Engineer: A methionine on a strand of the target lies against both CDR2 and CDR3 of this nanobody. The target is a DUF1841 family protein from Nitrospinota.

Target sequence: MDFDKESQQRILRVAADKNEGRPTEELDERIARVLELHPEFDSIWEEGDMASIPREINGMIVNPFVHTVLHVIIDRQLQVGDPDYIAAAHTRLTEQGMDSHEALHAIIAIYANLHFAGTRKSTQFDSLDYETQVNSLAYKTE

Starting nanobody: DVQLQASGGGSVQAGGSLRLSCVASQNIYIFLGLGWYRQVPGSQRERVALIDFIDTLYAGSVEGRFTISRDNAKNSIYLQMNNLKPEDSAVYYCRAGWRLSYWGQGTQVTVSS

Modelled complex:
């Protein structure tokens, strides 16, 4: 899934249909699961194209469309097991006591930083750096 | 328990630059509400800059002069402050959080004319 208008329209459609039962297509079912992680976005999807504008929510700057796409990307990596270190990191963080959703955000932050840095520099996604940074994730409990 | 340590404050003449750093005791990857705030005595803490994965937000009074950034490998966020003015003098605080907010100890910035 990419950060383009086609993906935005797909997310808006899935959000509009959320009470229609489980989607049959694998990508749409994934989008639906991701939307459930952020119910604070539910009313924003009713704004259509305005949902892709960054806004302050609960003292945080967030672009709901970009954030949702990032969740979809990481959800796919986990479910497919490719790269395999993503599932390993999520399991490790949750076994160390991190909330599952917060663990997703940690992985998302690494992916987003590398993806958007590469876009600004017109470079390919650095898979070695992705693996290195994900493997360095740790959570300390008291 | 999450500890945030802000540093890099000091005294500088107007027009100068300073770089603030904030180091977290946990990976900053787990925090979405990353930002810098400032407070002068007798006033409320004001938002200076916020950062998420790709977007930034600045107070109007600092836009174009200040830049927030993050270094995930060092568990740090930074505030580069250029073209400083006397009205930028304050105690600067870093914040991290998603559901709960964690605050660093302040670092004093003093800008003299």
């Amino acid at each position: 899934m990419d950060f383009d208008k086609e993906s935005q329209q797909r997310i808006l459609r899935v959000a509009a249909d959320k009470n229609e039962g489980r989607p049959t297509e694998e990508l749409d079912e994934r989008i639906a699961r991701v939307l459930e992680l952020h119910p604070e976005f539910d009313s924003i999807w009713e704004e259509g194209d305005m949902a892709s504008i960054p806004r302050e929510i609960n003292g945080m700057i967030v672009n709901p469309f970009v954030h949702t796409v990032l969740h979809v990307i990481i959800d796919r990596q986990l479910q497919v097991g490719d790269p395999d270190y993503i599932a390993a990191a999520h399991t490790r963080l949750t076994e160390q006591g991190m909330d599952s959703h917060e663990a997703l955000h940690a992985i998302i932050a690494i992916y987003a930083n590398l993806h958007f840095a590469g876009t600004r520099k017109s470079t390919q996604f650095d898979s070695l750096d992705y693996e290195t940074q994900v493997n360095s994730l740790a959570y300390k409990t008291e | 328990d999450v500890q945030l340590q802000a540093s890099g404050g000091g005294s500088v003449q107007a027009g100068g630059s300073l770089r603030l750093s904030c180091v977290a005791s946990q990976n900053i990857y787990i925090f979405l509400g990353l930002g810098w705030y400032r407070q002068v005595p007798g006033s409320q803490r004001e938002r200076v800059a916020l950062i998420d994965f790709i977007d930034t937000l600045y107070a109007g009074s600092v836009e174009g002069r200040f830049t927030i950034s993050r270094d995930n490998a060092k568990n740090s966020i930074y505030l580069q402050m250029n073209n400083l003015k006397p009205e930028d003098s304050a105690v600067y605080y870093c914040r991290a959080g998603w559901r709960l907010s964690y605050w660093g100890q302040g670092t004093q910035v003093t800008v003299s004319s």

How do they meet?

Analyst: That methionine is M60, numbering each chain sequentially rather than by an antibody scheme. Binder L50 and W98 rest against it, while binder F53 lies among the neighbouring helices. All structures and binding changes here are computed predictions, with no measurement to confirm them.

Engineer: Should I expect L50Y, F53M and W98L in the binder to boost binding?

Analyst: No, expect a steep decline. Originally, L50 in CDR2 covers target E56, M60 and I61, F53 meets a patch including target L70 and I108, and W98 in CDR3 touches target H38, M60 and H105. The mutant has no reliable pose. Losing the rings at 53 and 98 may leave gaps, but no single replacement can be blamed.

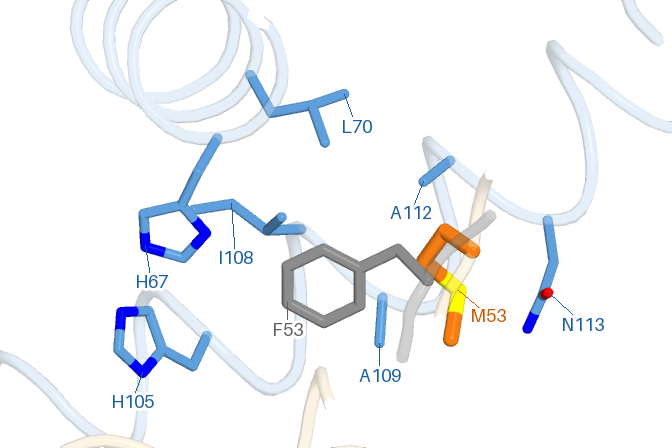
F53M near target H67, L70, I108 and A109, with the old side chain gray, the new one orange and target residues blue. Here and below, any dashes link polar atoms that lie close in one sampled model; the text follows the consensus of the predictions, so the two can differ.

Engineer: Following Y29W, L32M and D55P, how does the binder compare with the start?

Analyst: It is predicted to bind far worse. In CDR1, Y29 leans on target I110 and L32 on target H105, while D55 in CDR2 meets target P54. The new contacts cannot be placed with confidence. Proline restricts the backbone and might distort CDR2, though either CDR1 replacement could matter too.

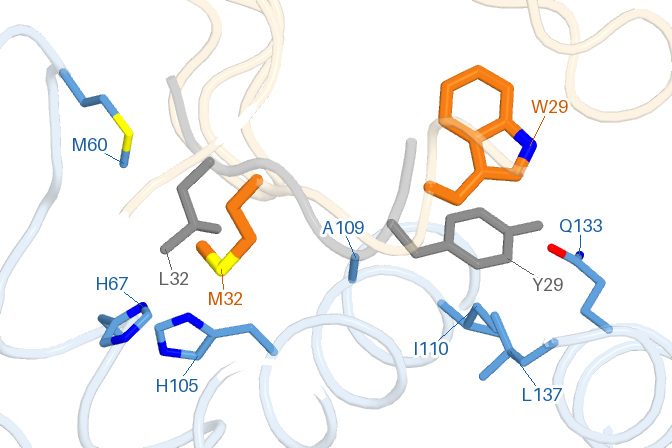
Y29W and L32M with target H105, A109 and I110.

Engineer: Were the binder to carry F53M alone, how would it fare?

Analyst: Likely on par with the start. The phenylalanine touches target H67, L70, I108, A109 and A112, whereas methionine touches A109 and N113. A flexible hydrophobic chain apparently substitutes adequately, suggesting that the earlier decline with F53M involves L50Y or W98L. The design keeps F53.

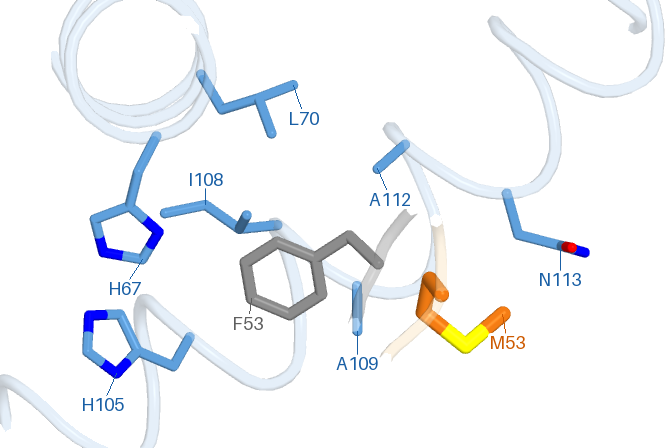
F53M beside target L70, A109, A112 and N113.

Engineer: Does the L50Y, G97Y, W98H mutant hold the target more tightly?

Analyst: Seemingly not; its predicted grip loosens sharply. All the original residues border target M60, G97 only faintly, and no dependable pose emerges afterwards. The tyrosines may crowd the methionine, while histidine offers less nonpolar surface than tryptophan.

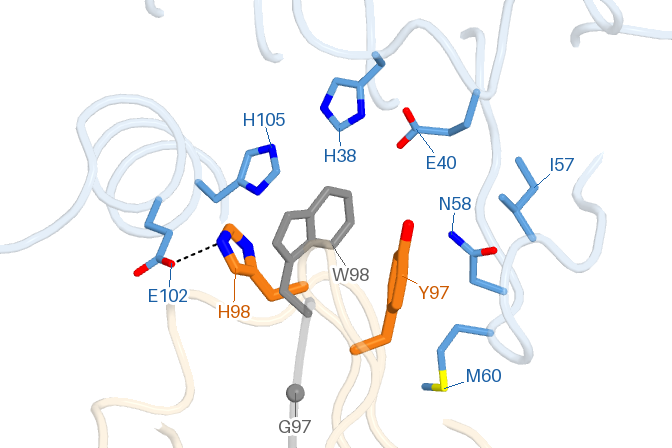
W98H and G97Y near target H38, M60 and H105.

Engineer: Rate L32I, D52L and L57H together: helps, hurts, or neutral?

Analyst: Hurts badly, by prediction. Binder L32 rests on target H105, and D52 and L57 in CDR2 both touch target I61. The mutant's placement is uncertain. Isoleucine branches closer to the backbone than leucine, and the other replacements alter polarity around I61, so either patch could suffer.

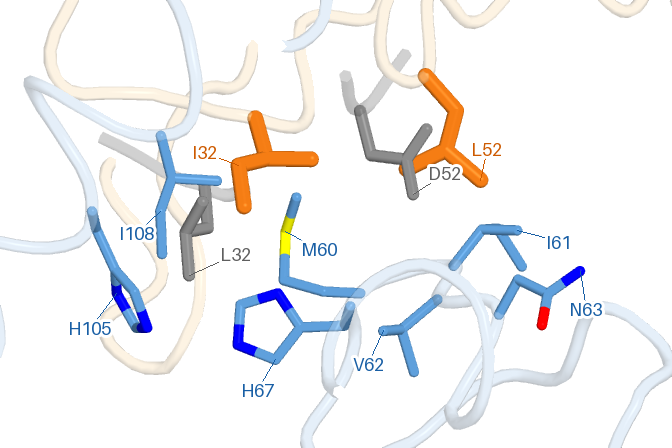
D52L and L32I near target I61, H67 and H105.

Engineer: Should I expect F31Q, I54L and L57Y to boost binding?

Analyst: Yes, a boost is likely. In CDR1, F31 has no steady contact, but glutamine lies against target A106 and A109. In CDR2, L54 keeps target F116 while giving up V66, and Y57 stays on target I61. Binder N27 gains a hydrogen bond to target S136 and binder I28 reaches target M98 and L137, though binder R95 loses its bond to the target's G59 backbone. CDR1 may be better seated, but the credit cannot be divided. This becomes the best design so far.

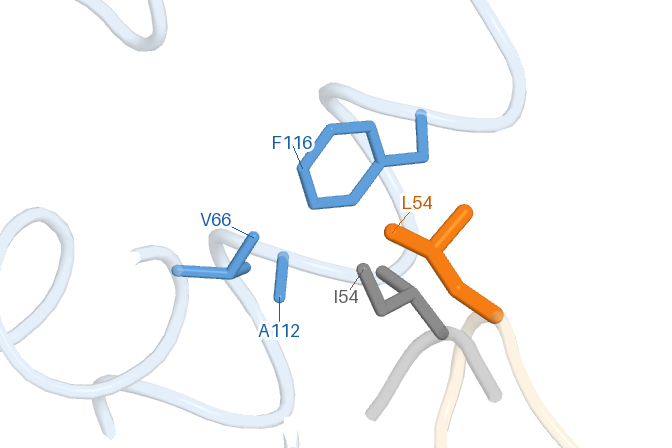
I54L with target V66, A112 and F116.

Engineer: Following L50Y, F53Y and G97D, how does the binder compare with that design?

Analyst: Its computed binding is much weaker, with no trustworthy pose. Beforehand, binder L50 and G97 border target M60, and F53 contacts target L70, A112, N113 and F116. Burying a hydroxyl or a charge against such largely nonpolar surfaces could be costly.

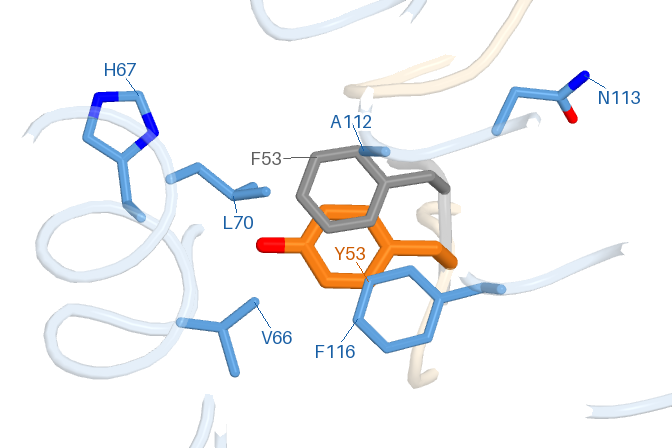
F53Y among target L70, A112, N113 and F116.

Engineer: Were the binder to carry L50E, R99K and Y102F, how would it fare?

Analyst: Likely far worse than the best design so far. R99 in CDR3 forms a salt bridge with target D99 and hydrogen bonds with H101 and E102, while binder Y102 only grazes target Y139. The new arrangement is unresolved. Lysine keeps the charge without arginine's broad bonding group, and glutamate at 50 might repel target E56.

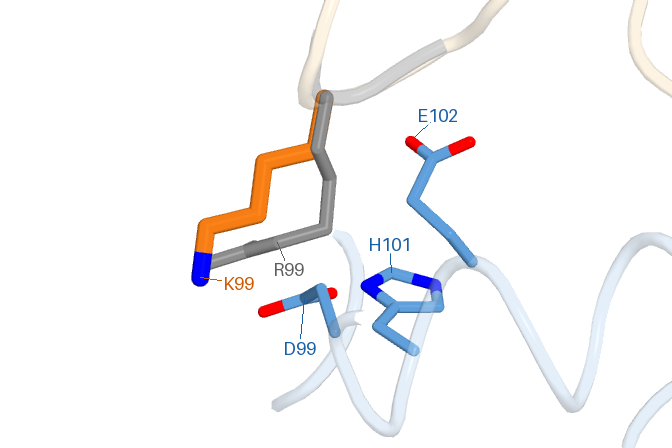
R99K beside target D99, H101 and E102.

Engineer: Does the I28L, G33Y, D52E mutant hold on more tightly?

Analyst: Seemingly not; the modelled grip is far looser. In CDR1, I28 nestles against target L93, M98 and L137, and G33 skims target M60. Binder D52 meets target I61. With no clear pose for the mutant, crowding where tyrosine replaces glycine is only a guess.

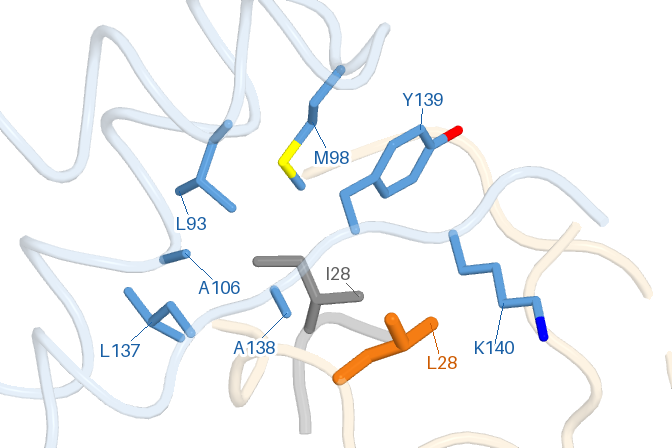
I28L laid onto the earlier design's pose, near target L93, M98 and L137.

Engineer: How would you rate G33E, R99G and L100M: helps, hurts, or neutral?

Analyst: Hurts, with a large predicted loss and no settled pose. Glycine cannot supply binder R99's salt bridge to target D99, and G33E would put a charge near target M60. Binder L100 only brushes target E102, so its contacts explain little.

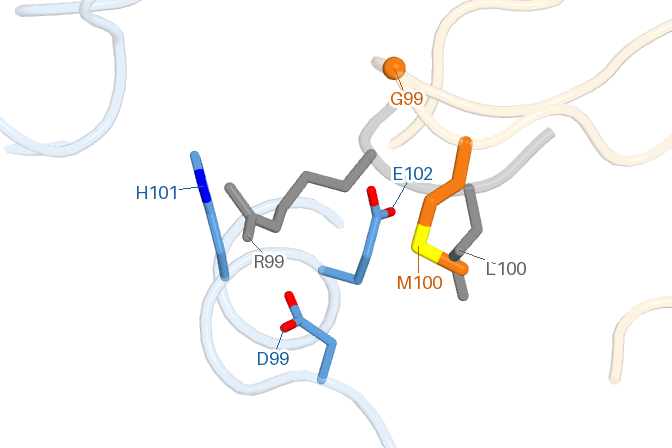
R99G and L100M overlaid on the earlier design's pose, with target D99, H101 and E102.

Engineer: Should I expect a boost from I28T, L32I and L50W?

Analyst: No, expect a large decline. The original residues touch target M98, H105 and M60 respectively, among others, and their successors cannot be located reliably. Threonine brings polarity to a greasy patch, and tryptophan may be too bulky against the strand.

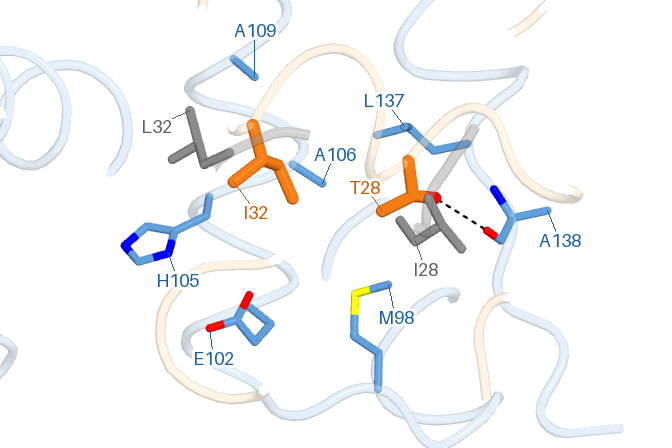
I28T and L32I near target M98, H105, A109 and L137.

Engineer: Following Q31W, I51L and R95T, how does binding compare?

Analyst: It is predicted to be far weaker. Binder Q31 lies on target A106 and A109, whereas I51 and R95 make only glancing contact with target I61 and M60. Tryptophan might not fit against that helix, but no credible pose is available to show it.

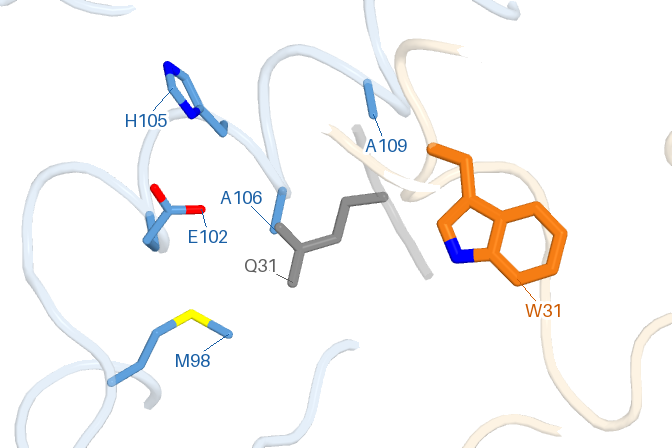
Q31W beside target H105, A106 and A109.

Engineer: Were the binder to carry just I30N, how would it fare?

Analyst: Likely far worse. I30 in CDR1 has no steady target contact, and the mutant has no convincing pose, so contacts do not explain this. The isoleucine may support the loop's shape in this particular design.

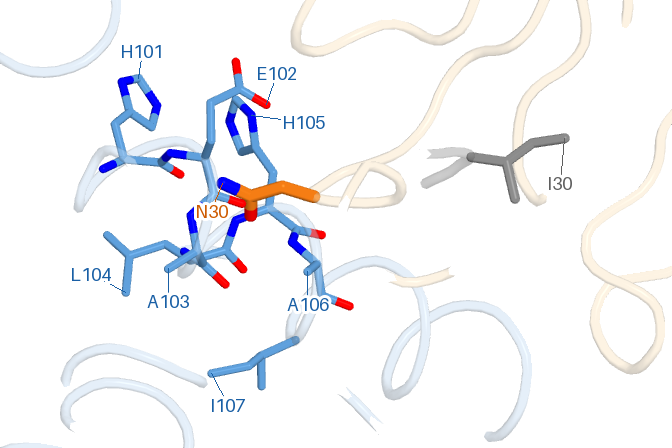
I30N placed on the earlier design's pose, with target E102, H105 and A106.

Engineer: Does the Q31F, L54G, R99F mutant grip more tightly?

Analyst: Seemingly not; its computed grip weakens greatly. Binder F31 lets go of target A106 and A109, and G54 loses the packing against target F116. Binder F99 lies against target H38, H101 and H105 and retains the backbone bond to E102, but forms no salt bridge. New contacts from binder Q26 to target Y139 and K140 apparently cannot compensate.

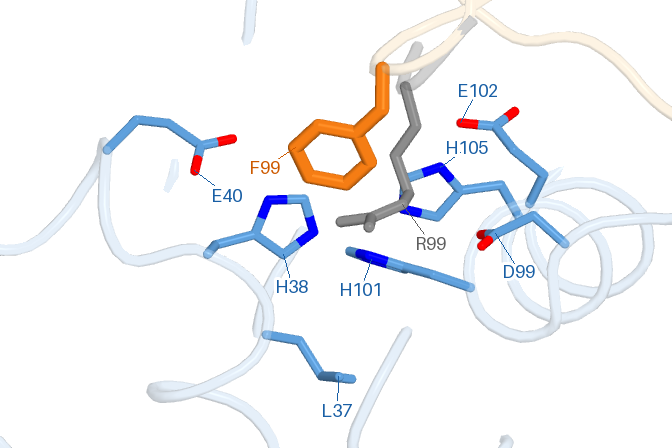
R99F with target H38, D99, H101 and H105.

Engineer: Rate Y57L: helps, hurts, or neutral?

Analyst: Helps, according to the prediction. Both side chains touch target I61. Binder R95 now settles against target M60, while binder Y29 loses a hydrogen bond to target K140 and binder R47 its packing against target E56. The smaller leucine may let the strand seat better, and the earlier gain probably comes despite L57Y. This is now the best design so far, carrying F31Q and I54L.

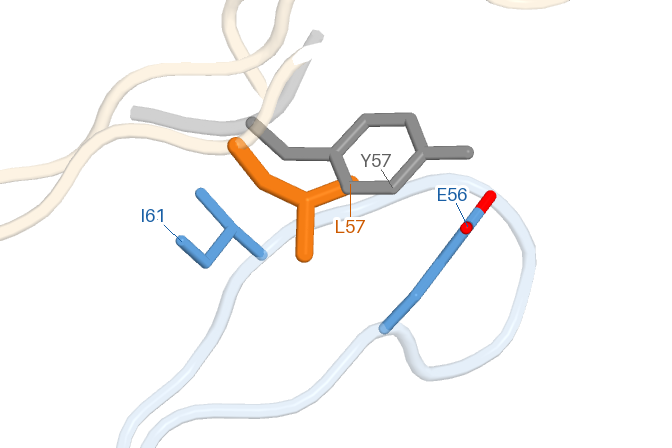
Y57L beside target E56 and I61.

Engineer: Should I expect L50M, R95I and G97F to boost binding?

Analyst: No, expect a sharp drop. Binder L50 and R95 press against target M60, with G97 at its edge, and the mutant has no dependable placement. All the replacements are hydrophobic, which suggests that greasiness alone is not enough around this methionine.

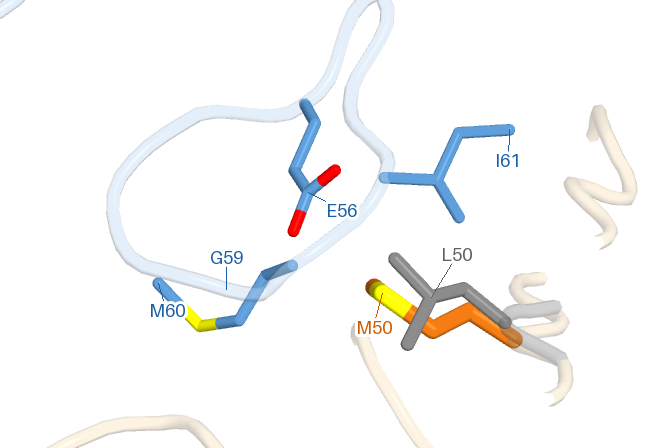
L50M laid onto the earlier design's pose, near target E56, M60 and I61.

Engineer: Following I30N, Q31F and L34A, how does the binder compare with the best design so far?

Analyst: It is predicted to bind better. Binder N30 now touches target L137, F31 only skims target A109 and N113, and A34 grazes target M60, where leucine had no steady contact. The backbone of binder Y29 gains hydrogen bonds to target N113 and the I110 backbone, and binder N27 switches from target S136 to Q133. Binder I28 loses target M98, and F53 loses target A109.

CDR1 seems to rearrange. Since I30N alone is strongly unfavorable in an earlier design, its effect probably depends on its neighbours. All three replacements carry forward.

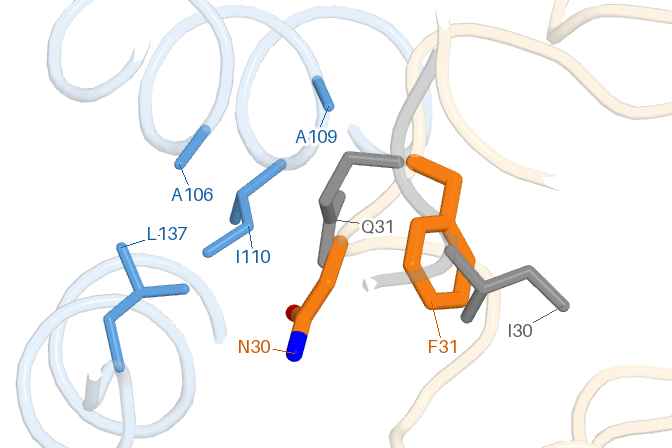
Q31F and I30N with target A106, A109, I110 and L137.

Engineer: Were that design to carry Y29R, F53I and L57F, how would it fare?

Analyst: Likely far worse. Binder R29 keeps the backbone bond to target N113 but loses the bond to I110 and tyrosine's packing against N113, L114 and Q133. Binder I53 retains target N113 and F116 but loses V66, L70 and A112, while F57 trades target R55, E56 and I61 for P54. The whole pose shifts and binder L32 leaves target H105, perhaps because the lost rings help seat the binder against the helices.

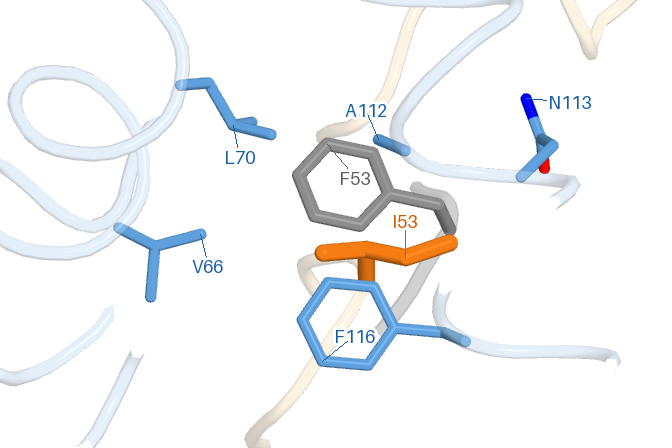
F53I among target V66, L70, A112, N113 and F116.

Engineer: Which design is best overall?

Analyst: The one carrying I30N, L34A and I54L, with positions 31 and 57 back at their starting residues. It is predicted to bind far better than the start.

Final sequence: DVQLQASGGGSVQAGGSLRLSCVASQNIYNFLGAGWYRQVPGSQRERVALIDFLDTLYAGSVEGRFTISRDNAKNSIYLQMNNLKPEDSAVYYCRAGWRLSYWGQGTQVTVSS

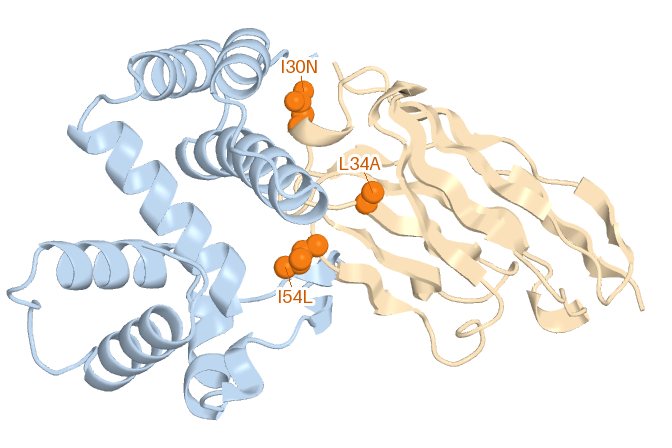
The final complex, with the target pale blue, the binder pale orange and the side chains that differ from the start as orange spheres.

Engineer: What does this target want from a binder?

Analyst: The predictions favor a close fit around target M60 and I61, provided by binder leucines at 50 and 57, D52, R95 and the large ring of W98. Against the helices, they favor hydrophobic side chains: binder L32 on target H105, F53 near target L70, and L54 on target V66 and F116. Methionine also serves at 53 in the starting design. Binder R47 and R99 add salt bridges to target E56 and, in the final pose, E102.

In CDR1, they favor N30, F31 and A34 as a set, with Y29 offering both its ring and its backbone to the helix around target N113.

They disfavor I30N by itself and prefer leucine to tyrosine at 57. They also argue against combinations that replace binder L32, L50, D52, W98 or R99, or put bulk or charge at G33 or G97. Those positions only change alongside others, so the warning applies to the combinations, and each residue's own share remains uncertain.